Nanobody substitutions against bacterial Cas2

The target was the bacterial CRISPR-associated protein Cas2.

Target sequence: MALFFIDYDLRNQRSYQPLYDELARFNARRVLESVWCFERINTNAAALRNHFKRFIDHDDGLCVTQVVDWATRNANEEPH

Starting nanobody (numbered sequentially along the chain): QVQLQESGGGLVQAGGSLRLSCAASGHTSGVATYGWFRQAPGKEREFVGAIRLFSGSTSYADSVKDRFTISRDNAKNTVYLEMNNLKPEDTAVYYCAADYEPHPDTTTTSGYHYWGQGTQVTVSS

Here is the predicted structure of the unmutated complex.
Amino acid sequence: MALFFIDYDLRNQRSYQPLYDELARFNARRVLESVWCFERINTNAAALRNHFKRFIDHDDGLCVTQVVDWATRNANEEPH
Amino acid sequence: QVQLQESGGGLVQAGGSLRLSCAASGHTSGVATYGWFRQAPGKEREFVGAIRLFSGSTSYADSVKDRFTISRDNAKNTVYLEMNNLKPEDTAVYYCAADYEPHPDTTTTSGYHYWGQGTQVTVSS
Repeated sequence: MALFFIDYDLRNQRSYQPLYDELARFNARRVLESVWCFERINTNAAALRNHFKRFIDHDDGLCVTQVVDWATRNANEEPH
Repeated sequence: QVQLQESGGGLVQAGGSLRLSCAASGHTSGVATYGWFRQAPGKEREFVGAIRLFSGSTSYADSVKDRFTISRDNAKNTVYLEMNNLKPEDTAVYYCAADYEPHPDTTTTSGYHYWGQGTQVTVSS
């Protein structure tokens, strides 16, 4: 089980509900306004980036990171 | 999916106070905005107030400003509407709403994806 963070810049005025629905399907925890985390096996950051780009626009930013250590301050939720 | 349940409604005399609660369950980690709306008989659902969780900012309809306060307890899953100096025109069904969008405009019903069932507040003369 590996811990992944997913960070985004959403740059368009439209509903991103499909992105939020997919994060909910991943049981993702919202650490900061644009930062979420979740656990997965048998995957990597590139595969997850390719998966999640389908729920955002071409000009939106997306960053997926496999995390080995973390620290937060005033986070909405702590990573596990 | 987020489930919302309002509670704390009831009958109160004019000038009185009441505290409504909105308990969230399901995928609550993703919620960025909570709103309170109300609907009197024969009227459209109208904005009462909202809180944006990541900025902490609150906003209120002019008709309730300085009388109503939205707060969030240490438990991230519950939002409150404290209503003071209640008036008969505050009589309505009060609805809690939530969304994952950190909305720039919290005042419209179309901005919220998840809604509670409502709780009745009745203010008698």

All structures and outcomes here were computed, and none was confirmed by experiment.

1. The first mutant combined p.Ala32Tyr in CDR1 with p.His113Tyr in CDR3 and scored below the starting nanobody, which remained the template (the best design so far). Ala32 had only grazed target Arg30, whereas Tyr32 packed against and hydrogen-bonded to target Glu33. Tyr113 rested on target Gln17, as histidine had. However, binder Pro102 lost its packing on Glu33, and binder Ser29 its backbone hydrogen bond to target Asn76. The new contacts may have displaced useful ones.

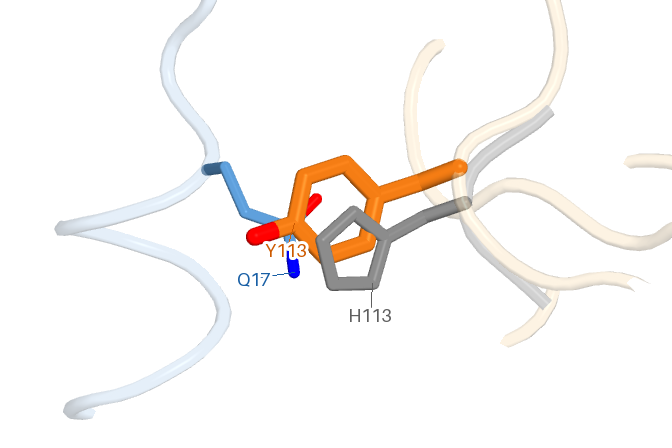
The p.His113Tyr substitution beside target Gln17, with the old side chain gray, the new one orange and target residues blue. The close-ups each come from a single predicted structure, whose polar contacts are dashed; some don't hold up in repeat predictions, and the text doesn't count them.

2. With p.Ser29Tyr and p.Glu101Trp, the modelled interaction got much weaker. Binder Ser29 had hydrogen-bonded to target Glu77, Asn76 and the Arg30 backbone. Tyr29 kept only the Asn76 bond and lay against target Arg29 and Glu77. In CDR3, Glu101 had bonded to target Tyr20 and the Tyr16 backbone, while Trp101 merely packed on target Gln13, Arg14, Ser15 and Tyr20. Both substitutions traded hydrogen bonds for bulk, apparently a poor exchange.

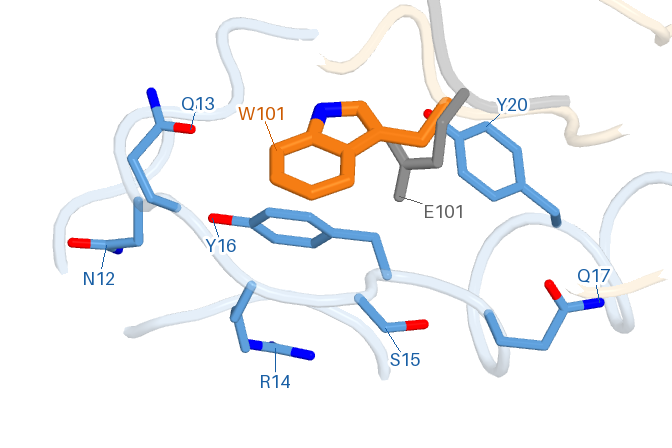
The p.Glu101Trp substitution with target Asn12 through Gln17 and Tyr20.

3. The CDR3 substitution p.Tyr114Arg was expected to reduce affinity. Tyr114 had hydrogen-bonded to Gln17 on a target helix, but arginine found no lasting partner. A new bond from binder Ser29 to the target Ala28 backbone did not compensate. The rigid ring probably positioned its polar group better than a flexible chain could.

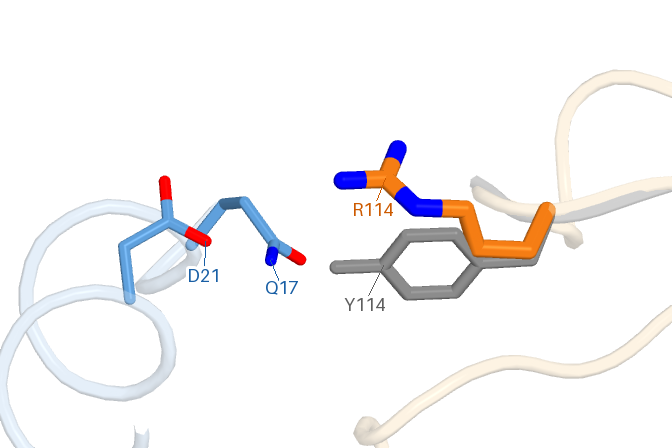
The p.Tyr114Arg substitution with target Gln17 and Asp21.

4. In CDR1, p.Gly30Ser gave a predicted loss. Serine kept glycine's backbone hydrogen bond to target Arg30 and added packing on target Trp36, but neighboring binder Ser29 lost its bond to the Arg30 backbone. The hydroxyl gained no target partner and may have unsettled the loop.

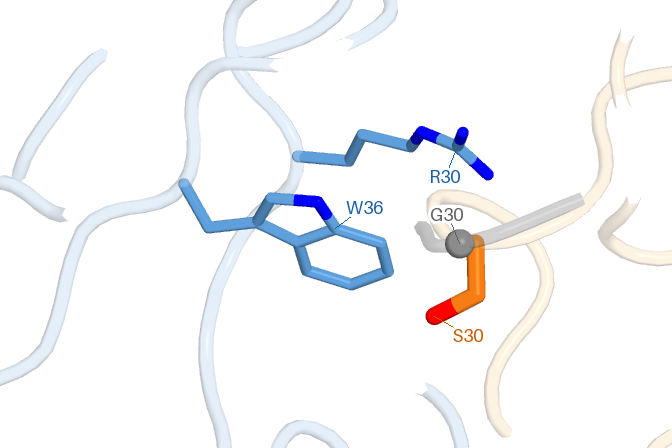
The p.Gly30Ser substitution with target Arg30 and Trp36.

5. At the same position, p.Gly30Pro also scored below the template. Proline likewise retained the bond to target Arg30 and reached target Trp36. Two other hydrogen bonds disappeared, from binder His27 to the target Ala28 backbone and from binder Ser29 to target Asn76. Proline's constrained backbone plausibly distorted CDR1.

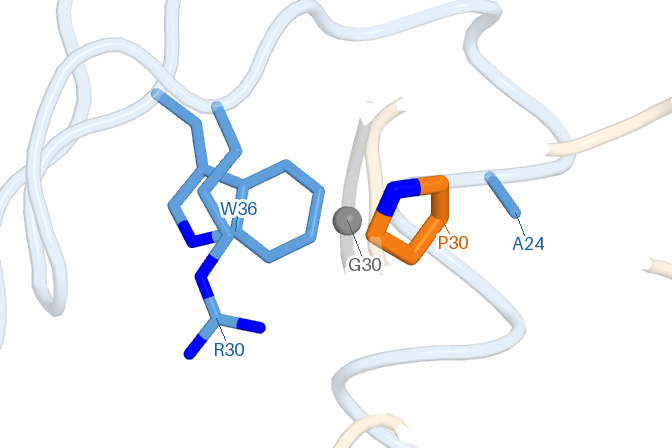
The p.Gly30Pro substitution with target Ala24, Arg30 and Trp36.

6. The CDR2 mutant p.Phe54Arg was far less likely to bind, by the model. Phe54 had nestled against target Arg30, Leu32, Glu33 and Asn76. The mutant could not be placed reliably, so its contacts were unknown. A flexible cation presumably suited this site less than a flat ring, despite the acidic Glu33 nearby.

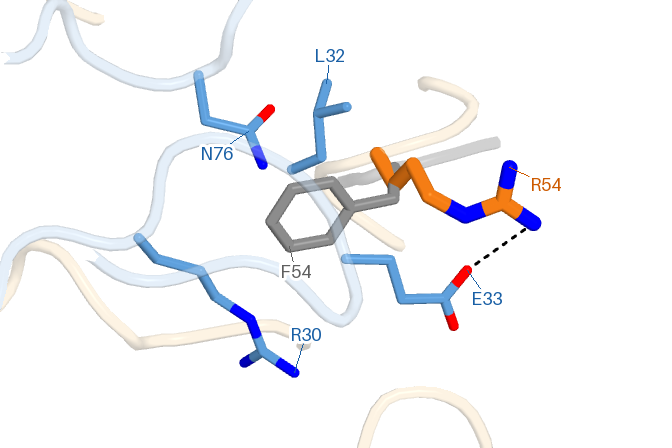
The p.Phe54Arg substitution with target Arg30, Leu32, Glu33 and Asn76.

7. With p.Phe54Leu, the modelled interaction got weaker. Leucine still touched target Arg30, Glu33 and Asn76 but no longer Leu32, and binder Ser29 lost its bond to Asn76. Hydrophobicity alone seemed insufficient without the ring's reach.

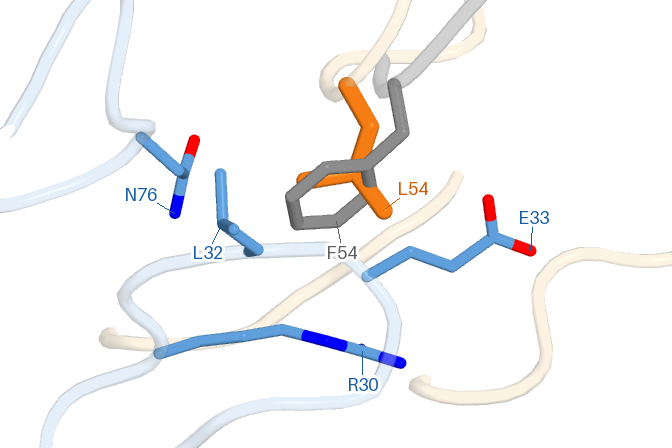
The p.Phe54Leu substitution with target Arg30, Leu32, Glu33 and Asn76.

8. On its own, p.Ala32Tyr produced a predicted loss. Where alanine had brushed target Arg30, tyrosine packed on target Glu33, and binder Pro102 again lost that contact. This substitution was therefore enough to do harm without p.His113Tyr, probably because Tyr32 competed with Pro102 for the same surface.

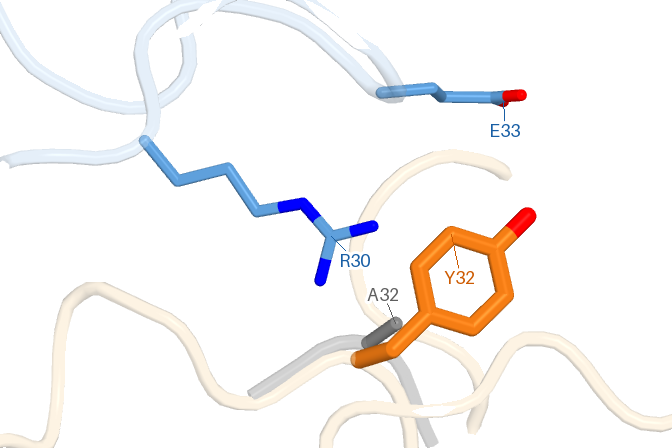
The p.Ala32Tyr substitution with target Arg30 and Glu33.

9. The p.Phe54His mutant scored far below the template. Histidine kept the packing on target Leu32, Glu33 and Asn76 and added a hydrogen bond to Asn76, but lost target Arg30. Binder Ser29 also lost its bonds to target Glu77 and the Arg30 backbone, and binder Glu101 its bond to the target Tyr16 backbone. The smaller, more polar ring seemed to loosen the whole interface.

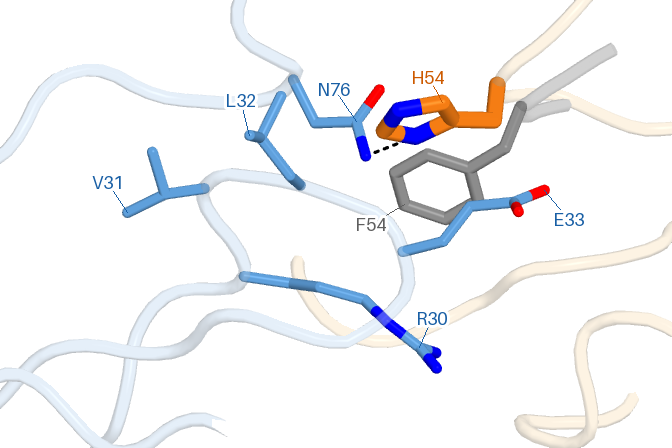
The p.Phe54His substitution with target Arg30 through Glu33 and Asn76.

10. Together, p.Ser29Glu and p.Glu101Arg were expected to reduce affinity sharply. No dependable binding arrangement emerged, leaving the fate of both residues' hydrogen bonds unknown. Binder Glu29 may have been repelled by target Glu77, or binder Arg101 by target Arg14, but the effects could not be separated.

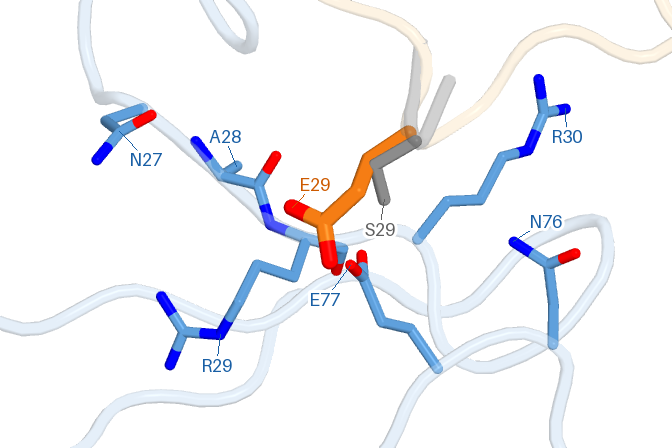
The p.Ser29Glu substitution, overlaid on the template's pose, with target Asn27 through Arg30, Asn76 and Glu77.

11. Pairing p.Phe54Trp with p.Tyr114Phe led to a large predicted loss. Tryptophan packed on target Leu32, Glu33 and Asn76 but, like histidine, missed Arg30. Phe114, lacking the hydroxyl, lost the hydrogen bond to target Gln17 and hardly met that residue. Either change could have been responsible.

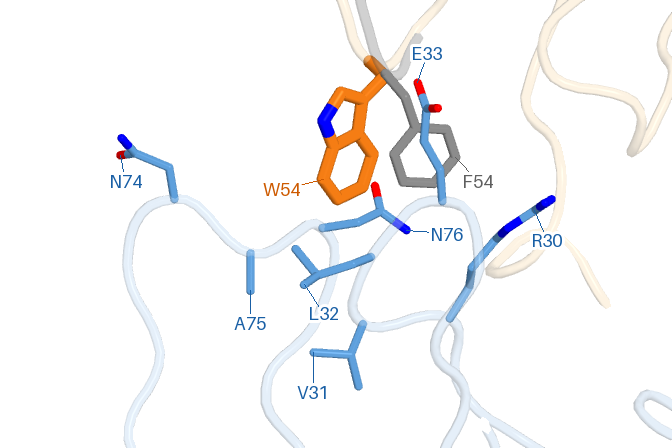
The p.Phe54Trp substitution with target Arg30 through Glu33 and Asn74 through Asn76.

12. With p.His27Tyr and p.Ser29Thr, the modelled interaction got stronger, and this mutant became the template. Like histidine, Tyr27 packed on target Ala24 and Trp36 and bonded to the target Ala28 backbone. Thr29 preserved all of serine's hydrogen bonds and added packing on target Arg29, presumably through its methyl group. Both may have filled space without sacrificing polar contacts, though their separate contributions were unresolved.

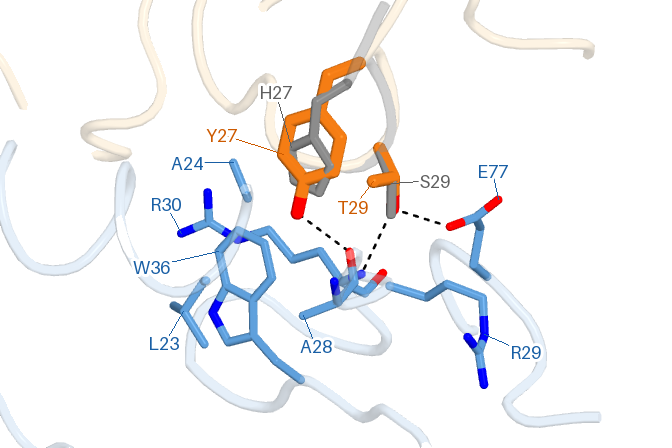
The p.Ser29Thr and p.His27Tyr substitutions with target Leu23, Ala24, Ala28, Arg29, Arg30, Trp36 and Glu77.

13. Adding p.Gly30Ala brought a predicted gain and was carried forward. Alanine kept the backbone bond to target Arg30 and packed on target Trp36. Serine and proline had reached Trp36 too, but alanine did so without costing its neighbors any hydrogen bonds. A plain methyl group seemed to fit best, although the template had also changed since those mutants.

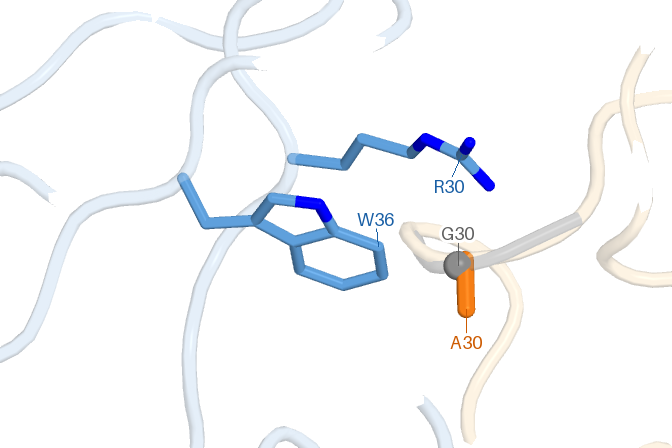
The p.Gly30Ala substitution with target Arg30 and Trp36.

14. The mutant carrying p.Phe54Tyr and p.Glu101Gln scored above the template and replaced it. Tyr54 retained all of phenylalanine's packing and added a hydrogen bond to target Asn76. Gln101 lost glutamate's bond to target Tyr20 but still packed there, kept the bond to the target Tyr16 backbone, and gained Tyr16 packing and a bond to the target Arg14 backbone. Unlike a carboxylate, its amide could donate hydrogen bonds to backbone carbonyls. The pair improved despite losing a bond from binder His103 to target Glu33, and neither substitution could be credited alone.

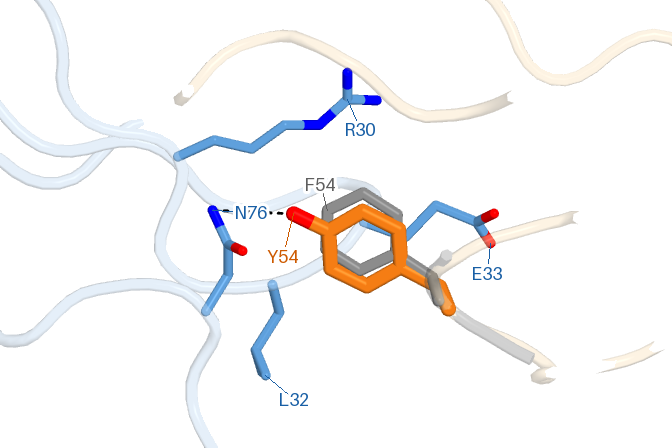
The p.Phe54Tyr substitution with target Arg30, Leu32, Glu33 and Asn76.

15. The reversion p.Tyr27His made the modelled interaction much weaker. In this template, Tyr27 packed on target Ala24 and bonded to the backbones of target Leu23 and Ala28. Histidine held no stable contact, and binder Thr29 lost its bond to the target Arg30 backbone. Histidine had made contacts in the starting nanobody, so the revised interface seemed to have come to depend on tyrosine's longer reach.

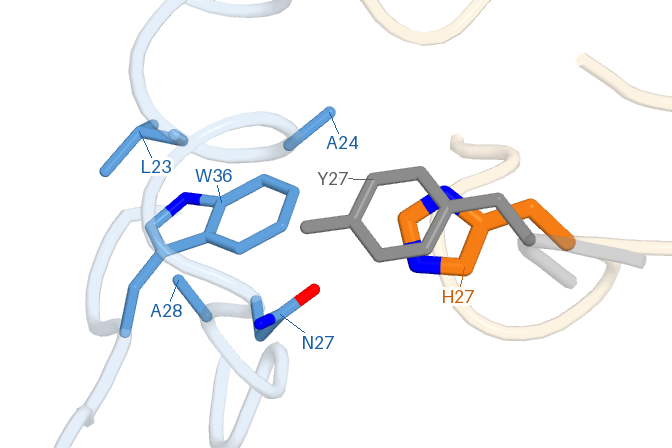
The p.Tyr27His substitution with target Leu23, Ala24, Asn27, Ala28 and Trp36.

16. With p.Thr29Tyr and p.Tyr54Asp, the nanobody was far less likely to bind, by the model, and no trustworthy pose was found. Binder Thr29 had bonded to target Arg30, Asn76 and Glu77, and binder Tyr54 had covered target Arg30, Leu32, Glu33 and Asn76. Tyr29 may have been too bulky, while Asp54 removed a ring and may have been repelled by Glu33.

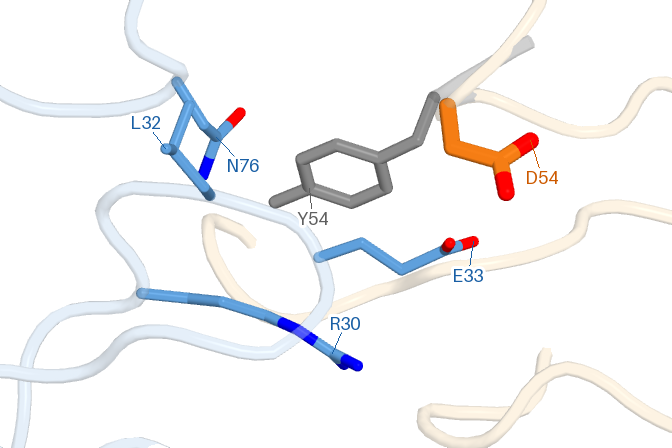
The p.Tyr54Asp substitution, overlaid on the template's pose, with target Arg30, Leu32, Glu33 and Asn76.

The best design was mutant 14, carrying p.His27Tyr, p.Ser29Thr, p.Gly30Ala, p.Phe54Tyr and p.Glu101Gln. It scored far above the starting nanobody, with a confidently predicted interface.

Final sequence: QVQLQESGGGLVQAGGSLRLSCAASGYTTAVATYGWFRQAPGKEREFVGAIRLYSGSTSYADSVKDRFTISRDNAKNTVYLEMNNLKPEDTAVYYCAADYQPHPDTTTTSGYHYWGQGTQVTVSS

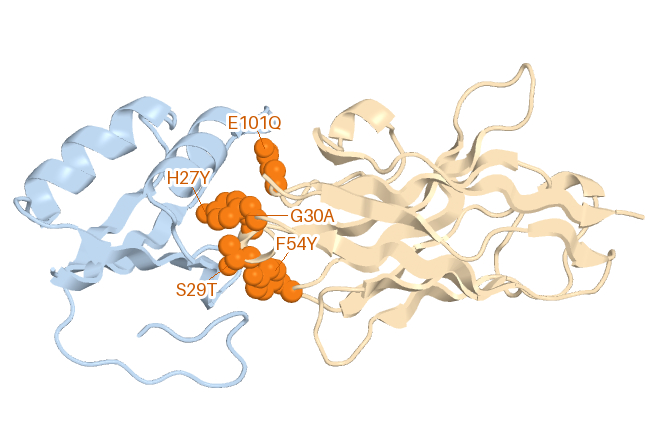
The final complex, with the target pale blue, the binder pale orange and side chains that differ from the start as orange spheres.

Overall, the predictions favored modest changes that preserved the hydrogen bonds around target Arg30. In binder CDR1, that meant tyrosine at 27 reaching the target Leu23 and Ala28 backbones, a small hydroxyl-bearing residue at 29 for target Arg30, Asn76 and Glu77, and alanine at 30 against target Trp36. Binder position 54 did best with a six-membered aromatic ring spanning target Arg30, Leu32, Glu33 and Asn76.

In CDR3, the favored design had glutamine at 101 for the target Arg14 and Tyr16 backbones, with His113 and Tyr114 bonding to target Gln17. Binder Tyr100, on target Tyr20 and Arg30, and Pro102, on target Glu33, also carried the interface but were never varied. The predictions disfavored tyrosine at binder position 32, serine or proline at 30, and charged, aliphatic or differently sized rings in place of phenylalanine or tyrosine at 54, as well as losing the tyrosine at 114. Bulky residues or newly introduced charges at 29 and 101 also fared poorly, though only in double mutants.